Swapping residues in an antibody Fv against an ArsR family regulator

The target was an ArsR family transcriptional regulator from Bacteria candidate phyla.

Target sequence: MSLAFKALSDPIRREILKKLKKRDLTPSELGLHFPISGPSLSHHLNILKTANLISADKQGQKIIYSLNTTVFYEILNNFLEGFK

Starting Fv, with heavy (H:) and light (L:) chains each numbered sequentially: VH: EVQLVESGAEVKKPGASVKVSCKASGYTFDDFGMHWVRQAPGQRLEWMGWIGDFLGYTKYSQKFQDRVTITRDTSASTAYMELSSLRSEDTAIYYCARPGLDGGPRRGGSDDDLLDYWGQGTLVTVSS VL: QSALTQPASVSGSPGQSITISCTGTSSDIGSLEYVSWFQQHPGKAPKLMLYDASNRPSGVSSRFSGSKSGNTASLTISGLQAEDEADYYCSSDKGQPLRVFGGGTKLTVL

Backbone model:
């Protein structure tokens, strides 16, 4: 199973991606949506980043995460091609 | 315009339960959580709990966790807070509050998403 | 965590400026995050005056300003007016759904 599909297997990580599709967010902003600890959120973000589904960008003292939309749709397209 | 409209005032006896509703309008209900906060007469605001926008996850204040249940009905854009085993010290105004989302819109979306909004408050009086 | 400290009261005369502080007093608070300020007139719901320490919602007077440094946030009201007499609360979100409120500050306009 690819890193991308393992990353997508968790409902919290899928929701993180859904929120990042709407706007770029900091870890603190993401944390407002989930009843999990800061370390647990950081673990989820690291899994998504390692799978190249999200990017981190430093803006001043904040870290801002964004969805890698090109990678995300390439993974989806490659999966759909596998069923043709 | 974002609005949170709460149900009317209630008078309850000790030992009863109360369920306050909070009907939301003017925004995408499913994208936001809802907090419940109460204020006893002359006292500070006291956080009771929260229901999230993801899978209905809830988190409760340790003080209330055994007596409070927060739910929502997304088809009615309504959140609910139920407090059981009422006592006289539960006499308070109960507010629903929608938290603003941090970070703001990245593509020129609505500034209303950044703002906190409060219901008008529901007075619950517990007396024998 | 409920460790936000505000002065119990402040007062000022019409036209003056006043400042209300909000300080984290617990090591769990550390630096304040996502500080909001609310105004509450008697019998009314709280009204958002500032979010993320210094941003004003549309419709809030520019007389209201805010700042944050470390574990202290400040609300400043310039050109004080009679209608500013109210209770003021700070709150902070710690990157979790737990909201922490200050004890409130009663502003009296003399």
């Amino acid at each position: 199973m690819s890193l991308a599909f393992k990353a997508l297997s968790d409902p919290i990580r899928r929701e993180i991606l859904k929120k990042l599709k709407k706007r770029d967010l900091t870890p603190s902003e993401l944390g407002l949506h989930f009843p999990i600890s800061g370390p647990s959120l950081s673990h989820h973000l690291n899994i998504l980043k390692t799978a190249n589904l999200i990017s981190a960008d430093k803006q001043g003292q904040k870290i801002i995460y964004s969805l890698n939309t090109t990678v995300f749709y390439e993974i989806l397209n490659n999966f759909l091609e596998g069923f043709k | 315009e974002v609005q949170l409209v709460e149900s009317g005032a209630e008078v309850k006896k000790p030992g009863a339960s109360v369920k306050v509703s909070c009907k939301a309008s003017g925004y995408t209900f499913d994208d936001f959580g809802m907090h419940w906060v109460r204020q006893a007469p002359g006292q500070r605001l006291e956080w009771m709990g929260w229901i999230g926008d993801f899978l209905g996850y809830t988190k409760y204040s340790q003080k209330f966790q055994d007596r409070v249940t927060i739910t929502r009905d997304t088809s009615a854009s309504t959140a609910y807070m139920e407090l059981s085993s009422l006592r006289s010290e539960d006499t308070a105004i109960y507010y629903c509050a929608r938290p603003g989302l941090d970070g703001g819109p990245r593509r020129g979306g609505s500034d209303d998403d950044l703002l906190d909004y409060w219901g008008q408050g529901t007075l619950v009086t517990v007396s024998s | 965590q409920s460790a936000l400290t505000q002065p119990a009261s402040v007062s000022g005369s019409p036209g003056q400026s006043i400042t209300i502080s909000c300080t984290g007093t617990s090591s769990d608070i550390g630096s304040l995050e996502y500080v909001s300020w609310f105004q509450q007139h008697p019998g009314k719901a709280p009204k958002l005056m500032l979010y993320d320490a210094s941003n004003r919602p549309s419709g809030v007077s520019s007389r209201f300003s805010g700042s944050k440094s470390g574990n202290t946030a400040s609300l400043t009201i310039s050109g004080l007016q009679a209608e500013d007499e109210a209770d003021y609360y700070c709150s902070s979100d710690k990157g979790q759904p737990l909201r922490v409120f200050g004890g409130g500050t009663k502003l009296t306009v003399l």

All structures and binding effects described here were computed, not measured.

The first trial swapped H:Leu101 to Tyr, H:Arg106 to Tyr and H:Arg107 to Trp, all in CDR-H3. Predicted binding was reduced. Neither this variant nor the starting design could be placed reliably on the target, so contacts could not explain the difference. The start remained the incumbent.

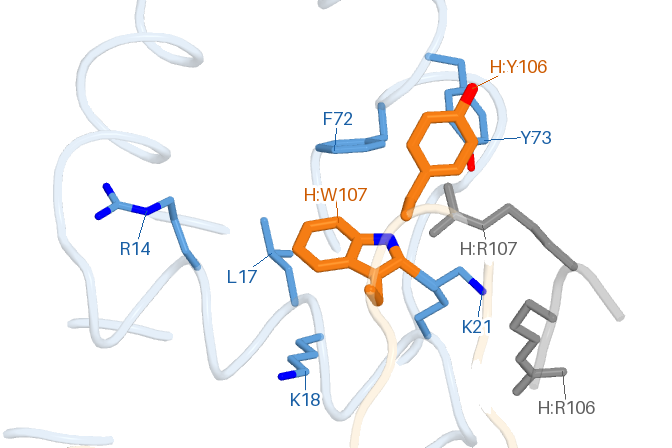
H:Arg106 to Tyr and H:Arg107 to Trp near target Lys18, Lys21 and Phe72, with the old binder laid onto the new pose, old side chains gray, new ones orange and target residues blue. Only one of the repeated predictions is pictured each time, with dashes for its possible hydrogen bonds; the discussion ignores those that don't recur across predictions.

Trial 2 made one swap in CDR-H3, H:Asp102 to Arg. The result was a much better predicted binder and became the incumbent. The Fv now had a well-defined pose, with the arginine resting against target Leu32. Replacing a negative charge with a positive one near target Glu29 may have helped, as may the longer side chain, although no salt bridge appeared.

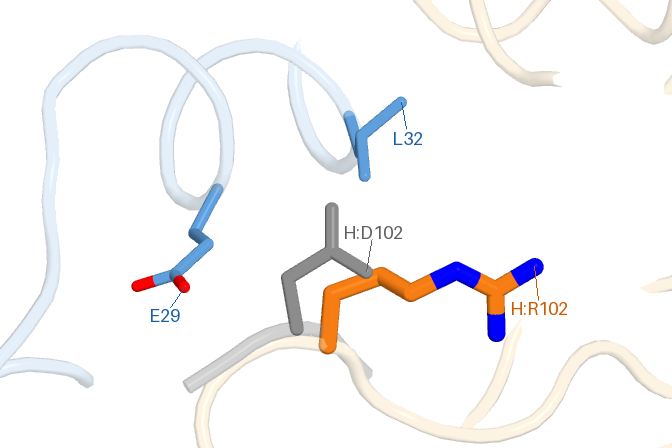
H:Asp102 to Arg beside target Glu29 and Leu32.

Trial 3 combined H:Phe54 to Asp and H:Thr58 to Leu in CDR-H2 with H:Leu101 to Tyr. Predicted binding was greatly reduced. The phenylalanine had covered target Pro11, Ile12, Glu15 and Phe34, whereas the aspartate paired with Lys18 but sat close to the like charge of Glu15. H:Tyr101 traded target Arg23 for Lys19, Lys22 and His33, and hydrogen bonds to His33 and the Lys22 backbone disappeared elsewhere. Any of these changes could have contributed.

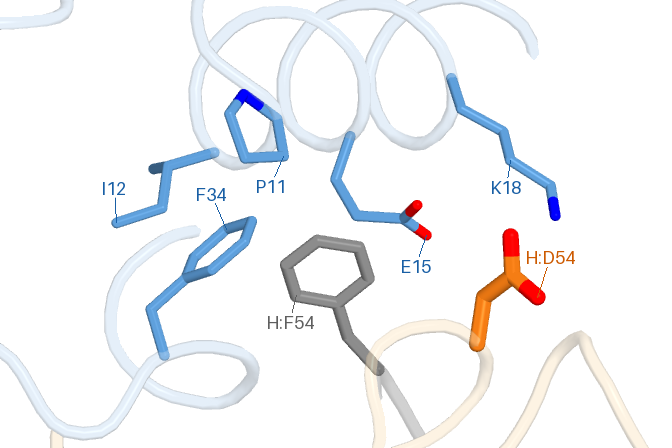
H:Phe54 to Asp among target Pro11, Ile12, Glu15, Lys18 and Phe34.

In trial 4, the swaps were L:Tyr34 to Phe in CDR-L1, and L:Gly95 to Pro and L:Gln96 to Gly in CDR-L3. Predicted binding improved, and all three were carried forward. Without the hydroxyl, L:Phe34 gave up a hydrogen bond to target Glu29 but lay against Ser28, Glu29 and Leu32. L:Pro95 settled onto target Ser28 and Gly31, which glycine had only grazed, while L:Gly96 made light contact. Closer packing along this helix was a plausible shared benefit.

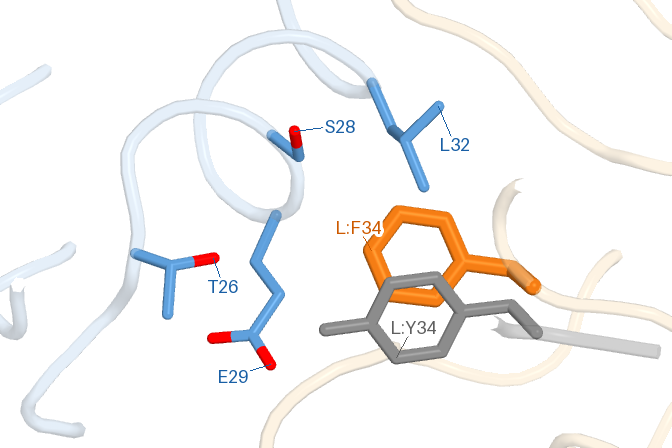
L:Tyr34 to Phe with target Ser28, Glu29 and Leu32.

Trial 5 changed H:Leu101 to Thr, H:Pro105 to Glu and L:Pro97 to Leu, giving a poorer predicted binder. The threonine still met target Arg23, but the glutamate had no lasting partner, and L:Leu97 exchanged target Leu32 for His33, Phe34 and Pro35. CDR-H3 lost backbone hydrogen bonds to target Lys22 and Arg23, perhaps because the rigid H:Pro105 had helped shape the loop.

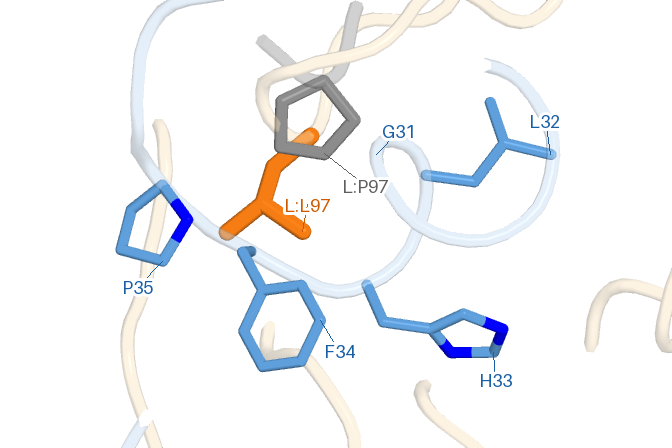
L:Pro97 to Leu along target Gly31 through Pro35.

Next came H:Arg102 to Ser, H:Pro105 to Lys and L:Pro97 to Lys in trial 6. This variant was expected to be a much weaker binder. H:Ser102 left target Leu32 for Glu29 and bonded to Arg23 through its backbone, while L:Lys97 bonded to the Leu32 backbone. H:Arg106 even gained a salt bridge to target Glu29. These gains apparently did not offset the losses, which included H:Trp50 on target His33 and H:Arg107 on Lys22.

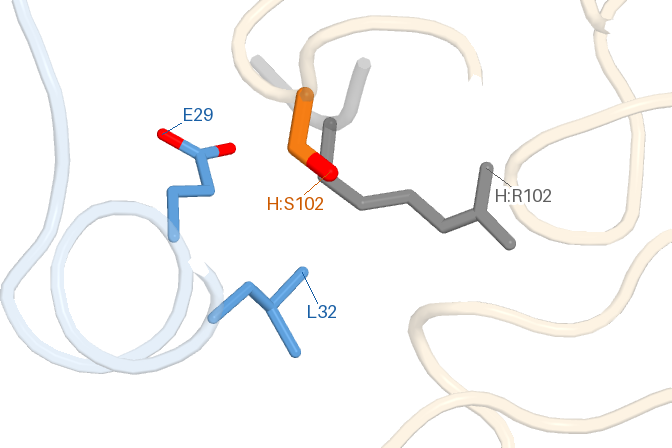
H:Arg102 to Ser near target Glu29 and Leu32.

Trial 7 swapped H:Pro99 to Asp, H:Gly104 to Ala and L:Asp93 to Tyr. Predicted binding fell sharply. H:Asp99 gained a hydrogen bond to target His33, and L:Tyr93 kept the contact with Leu32. However, H:Ala104 only brushed target Arg23, where the glycine backbone had made a hydrogen bond, and H:Arg107 lost its bonds to the Lys21 and Lys22 backbone. A shift in CDR-H3 may have been responsible.

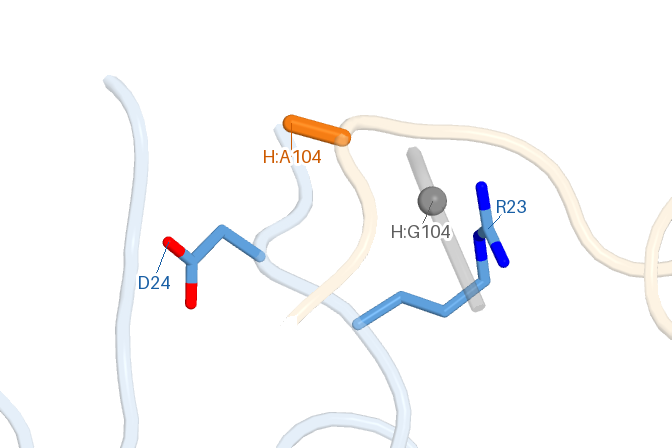
H:Gly104 to Ala by target Arg23 and Asp24, with the old binder laid onto the new pose.

With H:Arg106 to Asp, H:Arg107 to Asp and L:Phe34 to Thr, trial 8 produced a far poorer predicted binder. None of the new residues held a steady contact. The bonds from H:Arg107 to target Lys21 and Lys22 vanished, as did the aromatic packing on Ser28, Glu29 and Leu32. Acidic residues might have seemed a match for the target's basic Lys21 to Arg23 stretch, but they formed no salt bridges.

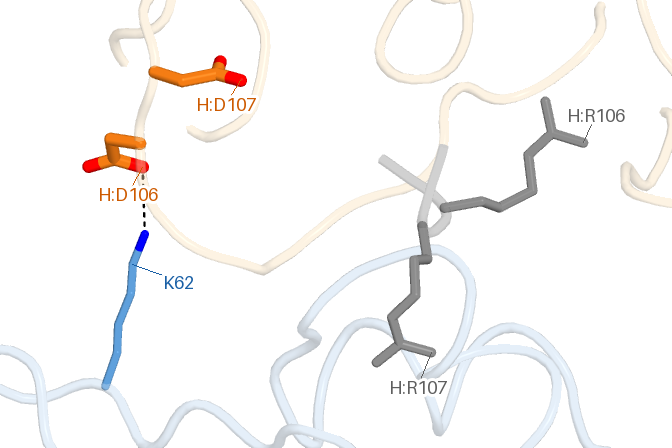
H:Arg106 to Asp and H:Arg107 to Asp with target Lys62, the old binder laid onto the new pose.

Trial 9 introduced H:Asp53 to Gln, H:Arg102 to His and L:Pro95 to Tyr. Predicted binding was greatly reduced, and no reliable pose remained. In the incumbent, these positions had supplied a salt bridge to target Lys19 and packing on Leu32, Ser28 and Gly31. Without new contacts to compare, the cause stayed unclear.

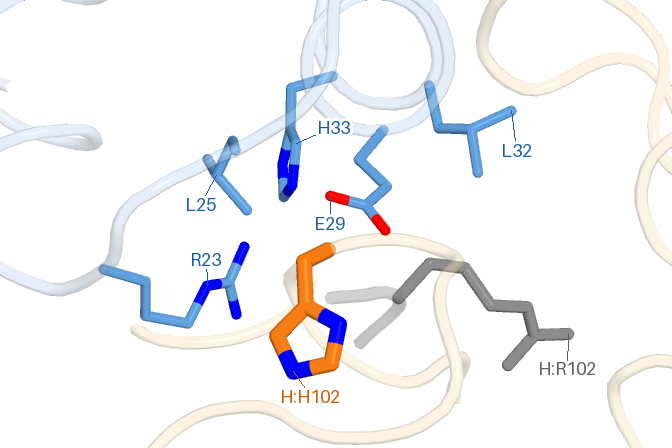
H:Arg102 to His near target Arg23, Glu29 and Leu32, with the variant laid onto the earlier pose.

The swaps in trial 10 were H:Phe54 to Leu, H:Tyr57 to Met and L:Phe34 to Pro. The design was expected to be a much weaker binder. H:Leu54 retained only target Glu15, though H:Leu55 took over Pro11 and Ile12, and H:Met57 stayed on Pro35. L:Pro34 merely skimmed target Leu32. Of the three rings removed, the light-chain one seemed the least compensated.

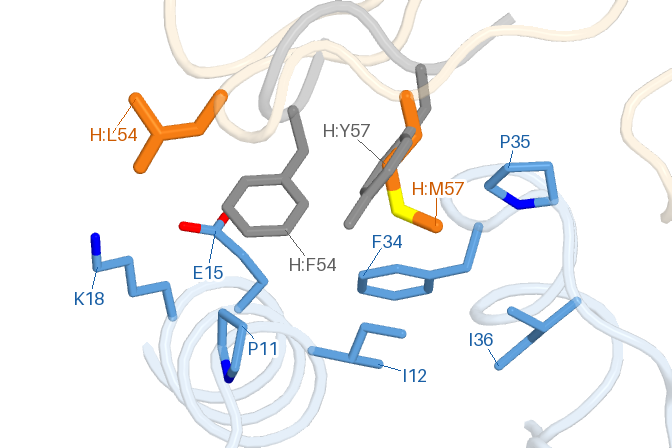
H:Phe54 to Leu and H:Tyr57 to Met with target Ile12, Glu15, Phe34 and Pro35.

Trial 11 changed only L:Glu33 to Gln in CDR-L1. Predicted binding was essentially unchanged, and the incumbent stayed. A hydrogen bond to target Ser28 went, while H:Gly104 and L:Gly96 gained backbone bonds to target Asp24 and Gly31. The lost bond appeared either minor or readily offset.

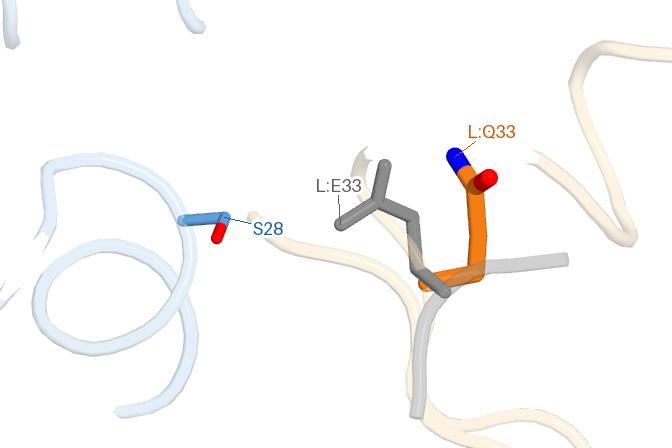
L:Glu33 to Gln next to target Ser28.

Trial 12 was another single swap, H:Gly103 to Asn, and it gave a much poorer predicted binder. The glycine had lain lightly against target Arg23, Asp24, Leu25 and Glu29. Asparagine pressed on Arg23, but H:Leu101 lost its packing there, and H:Gly104 and H:Arg107 lost backbone hydrogen bonds. This suggested that the loop needed glycine's small size or backbone freedom here.

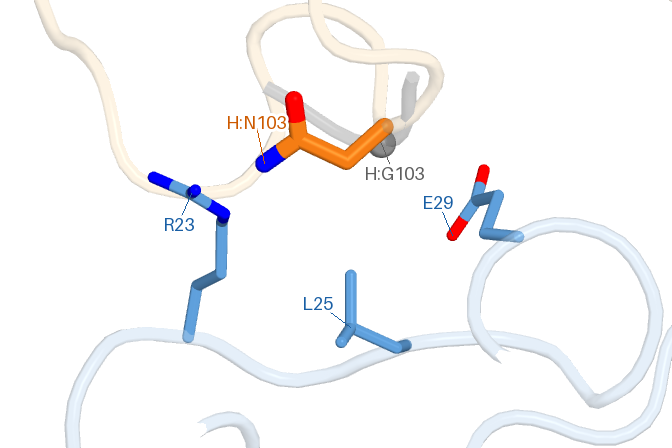
H:Gly103 to Asn among target Arg23, Leu25 and Glu29.

Trial 13 restored three starting residues through H:Arg102 to Asp, L:Phe34 to Tyr and L:Pro95 to Gly. Predicted binding dropped steeply, and the pose became uncertain. The outgoing residues had together covered target Ser28, Glu29, Gly31 and Leu32. The result agreed with trials 2 and 4 without separating the three effects.

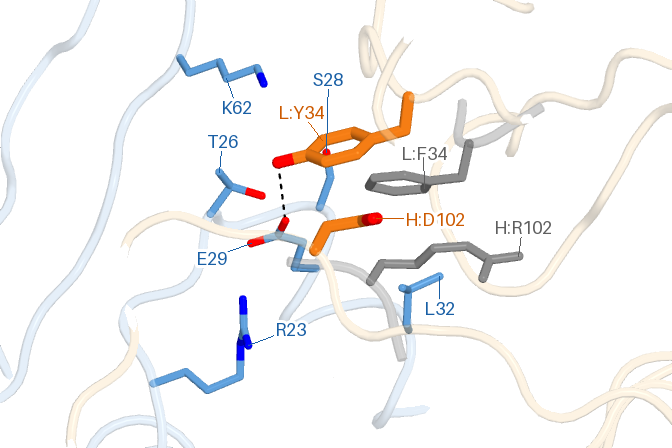
H:Arg102 to Asp and L:Phe34 to Tyr with target Arg23, Ser28, Glu29 and Leu32.

In trial 14, H:Thr58 to Asn, H:Gly103 to Ser and L:Gly96 to Gln yielded a far poorer predicted binder that could not be placed with confidence. All three old residues had touched the target only lightly, so lost contacts explained little. Trial 12 made H:Gly103 a reasonable suspect, though it was not isolated here.

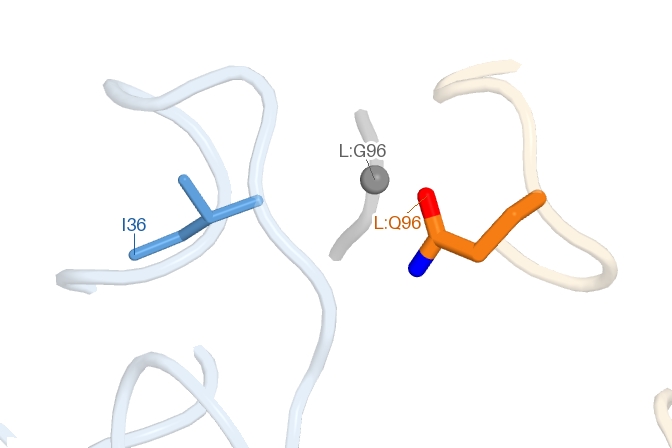
L:Gly96 to Gln near target Ile36, with the variant laid onto the earlier pose.

Trial 15 swapped H:Tyr57 to Phe, H:Arg102 to Asp and L:Glu33 to Gly. Predicted binding was much reduced. H:Phe57 kept target Pro35, while L:Gly33 had no bond to Ser28. H:Asp102 lost the packing on target Leu32 and only grazed Arg23, Leu25 and Glu29. Given trial 2, removing the arginine was the likeliest cause.

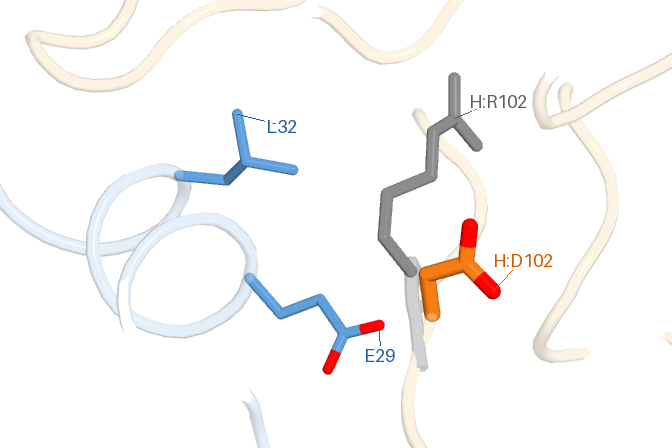
H:Arg102 to Asp beside target Glu29 and Leu32.

Trial 16 brought H:Trp50 to Asp, H:Asp53 to Gln and H:Arg102 to Asn. This variant was expected to be a far weaker binder and had no dependable pose. It removed the ring on target His33, the charge paired with Lys19 and the side chain on Leu32 all at once, leaving their separate costs unknown.

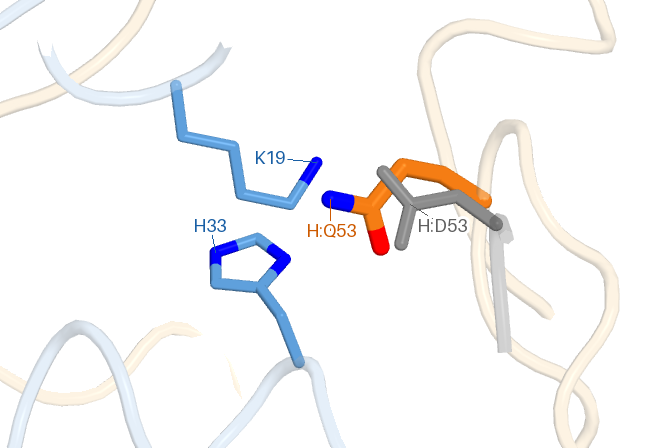
H:Asp53 to Gln near target Lys19 and His33, with the variant laid onto the earlier pose.

Trial 17 combined H:Phe54 to Asn, H:Tyr57 to Phe and H:Gly104 to Ile. It gave a better predicted binder, which became the incumbent. H:Asn54 gave up the old ring's hydrophobic contacts but hydrogen-bonded to target Glu15, without aspartate's like charge. H:Phe57 extended from target Pro35 onto Ile12 and Phe34, apparently taking over much of the nonpolar patch.

CDR-H3 also rearranged. H:Ile104 bonded backbone to backbone with target Asp24, and H:Gly103 took up the bond to Arg23. Meanwhile H:Arg102 left target Leu32, and H:Arg107 lost its bonds to Lys21 and Lys22, so those particular contacts seemed replaceable. No one swap could be given the credit.

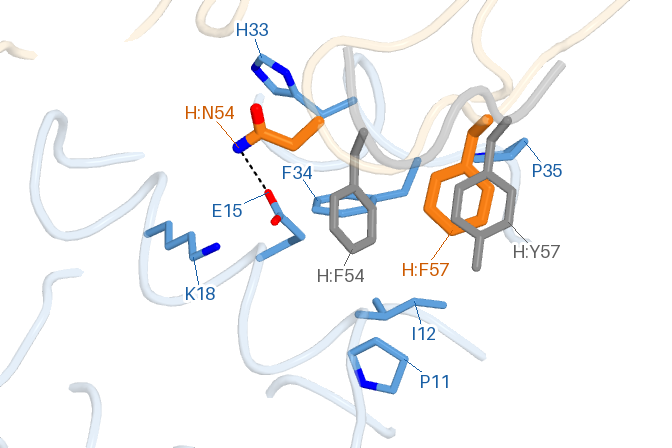
H:Phe54 to Asn and H:Tyr57 to Phe with target Ile12, Glu15, Phe34 and Pro35.

Trial 18 changed H:Phe57 to Tyr, H:Pro99 to Gln and H:Gly109 to Tyr. Predicted binding was reduced, and the swaps were dropped. Two previously idle CDR-H3 positions found partners: H:Gln99 bonded to the target's Leu32 backbone and met His33, and H:Tyr109 leaned on Lys22. However, H:Tyr57 kept only target Pro35, and losing Ile12 and Phe34 may have outweighed those additions.

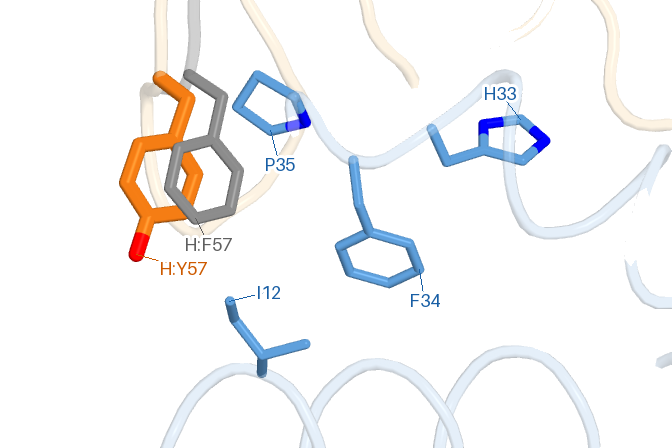
H:Phe57 to Tyr by target Ile12, His33, Phe34 and Pro35.

The best design overall came from trial 17 and was a much better predicted binder than the start, with a confidently modelled interface. It carried H:Asn54, H:Phe57, H:Arg102, H:Ile104, L:Phe34, L:Pro95 and L:Gly96.

Final sequence: VH: EVQLVESGAEVKKPGASVKVSCKASGYTFDDFGMHWVRQAPGQRLEWMGWIGDNLGFTKYSQKFQDRVTITRDTSASTAYMELSSLRSEDTAIYYCARPGLRGIPRRGGSDDDLLDYWGQGTLVTVSS VL: QSALTQPASVSGSPGQSITISCTGTSSDIGSLEFVSWFQQHPGKAPKLMLYDASNRPSGVSSRFSGSKSGNTASLTISGLQAEDEADYYCSSDKPGPLRVFGGGTKLTVL

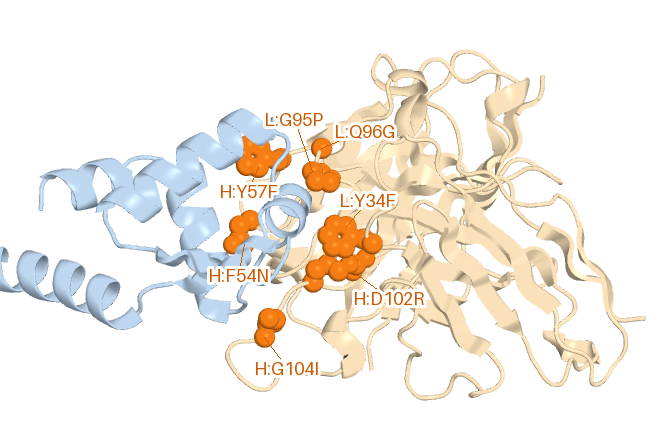
The whole final complex, with the target pale blue, the binder pale orange and side chains that differ from the start as orange spheres.

The predictions favored a binder that held three neighboring parts of this target. At the stretch from Lys21 to Asp24, they favored a CDR-H3 able to make backbone hydrogen bonds. The clearest preferences, each backed by a single swap, were the long, positive H:Arg102, which finally packed against target Glu29, and the tiny H:Gly103. H:Leu101 and H:Pro105 rested on target Arg23, while H:Arg106 paired with Asp24 and bonded to Lys22 and Thr69.

On the target helix from Ser28 to Leu32, the favored side chains were nonpolar rings: L:Phe34, L:Pro95 and L:Pro97. Around the target patch of Pro11, Ile12 and His33 to Pro35, they were hydrophobic H:Leu55, H:Phe57 and H:Trp50. Polar partners lined the edge, with neutral H:Asn54 for target Glu15, and acidic H:Asp53 and H:Asp31 for Lys19 and Lys22. These preferences were less certain, resting on grouped swaps or the final model alone.

The predictions argued against an acid in place of H:Arg102 or a larger residue in place of H:Gly103. More tentatively, they disfavored another acid facing target Glu15, acids replacing H:Arg106 and H:Arg107, and loss of the aromatic ring at L:Phe34. New hydrogen bonds and salt bridges often failed to improve predicted binding when existing packing and backbone contacts were lost along the way.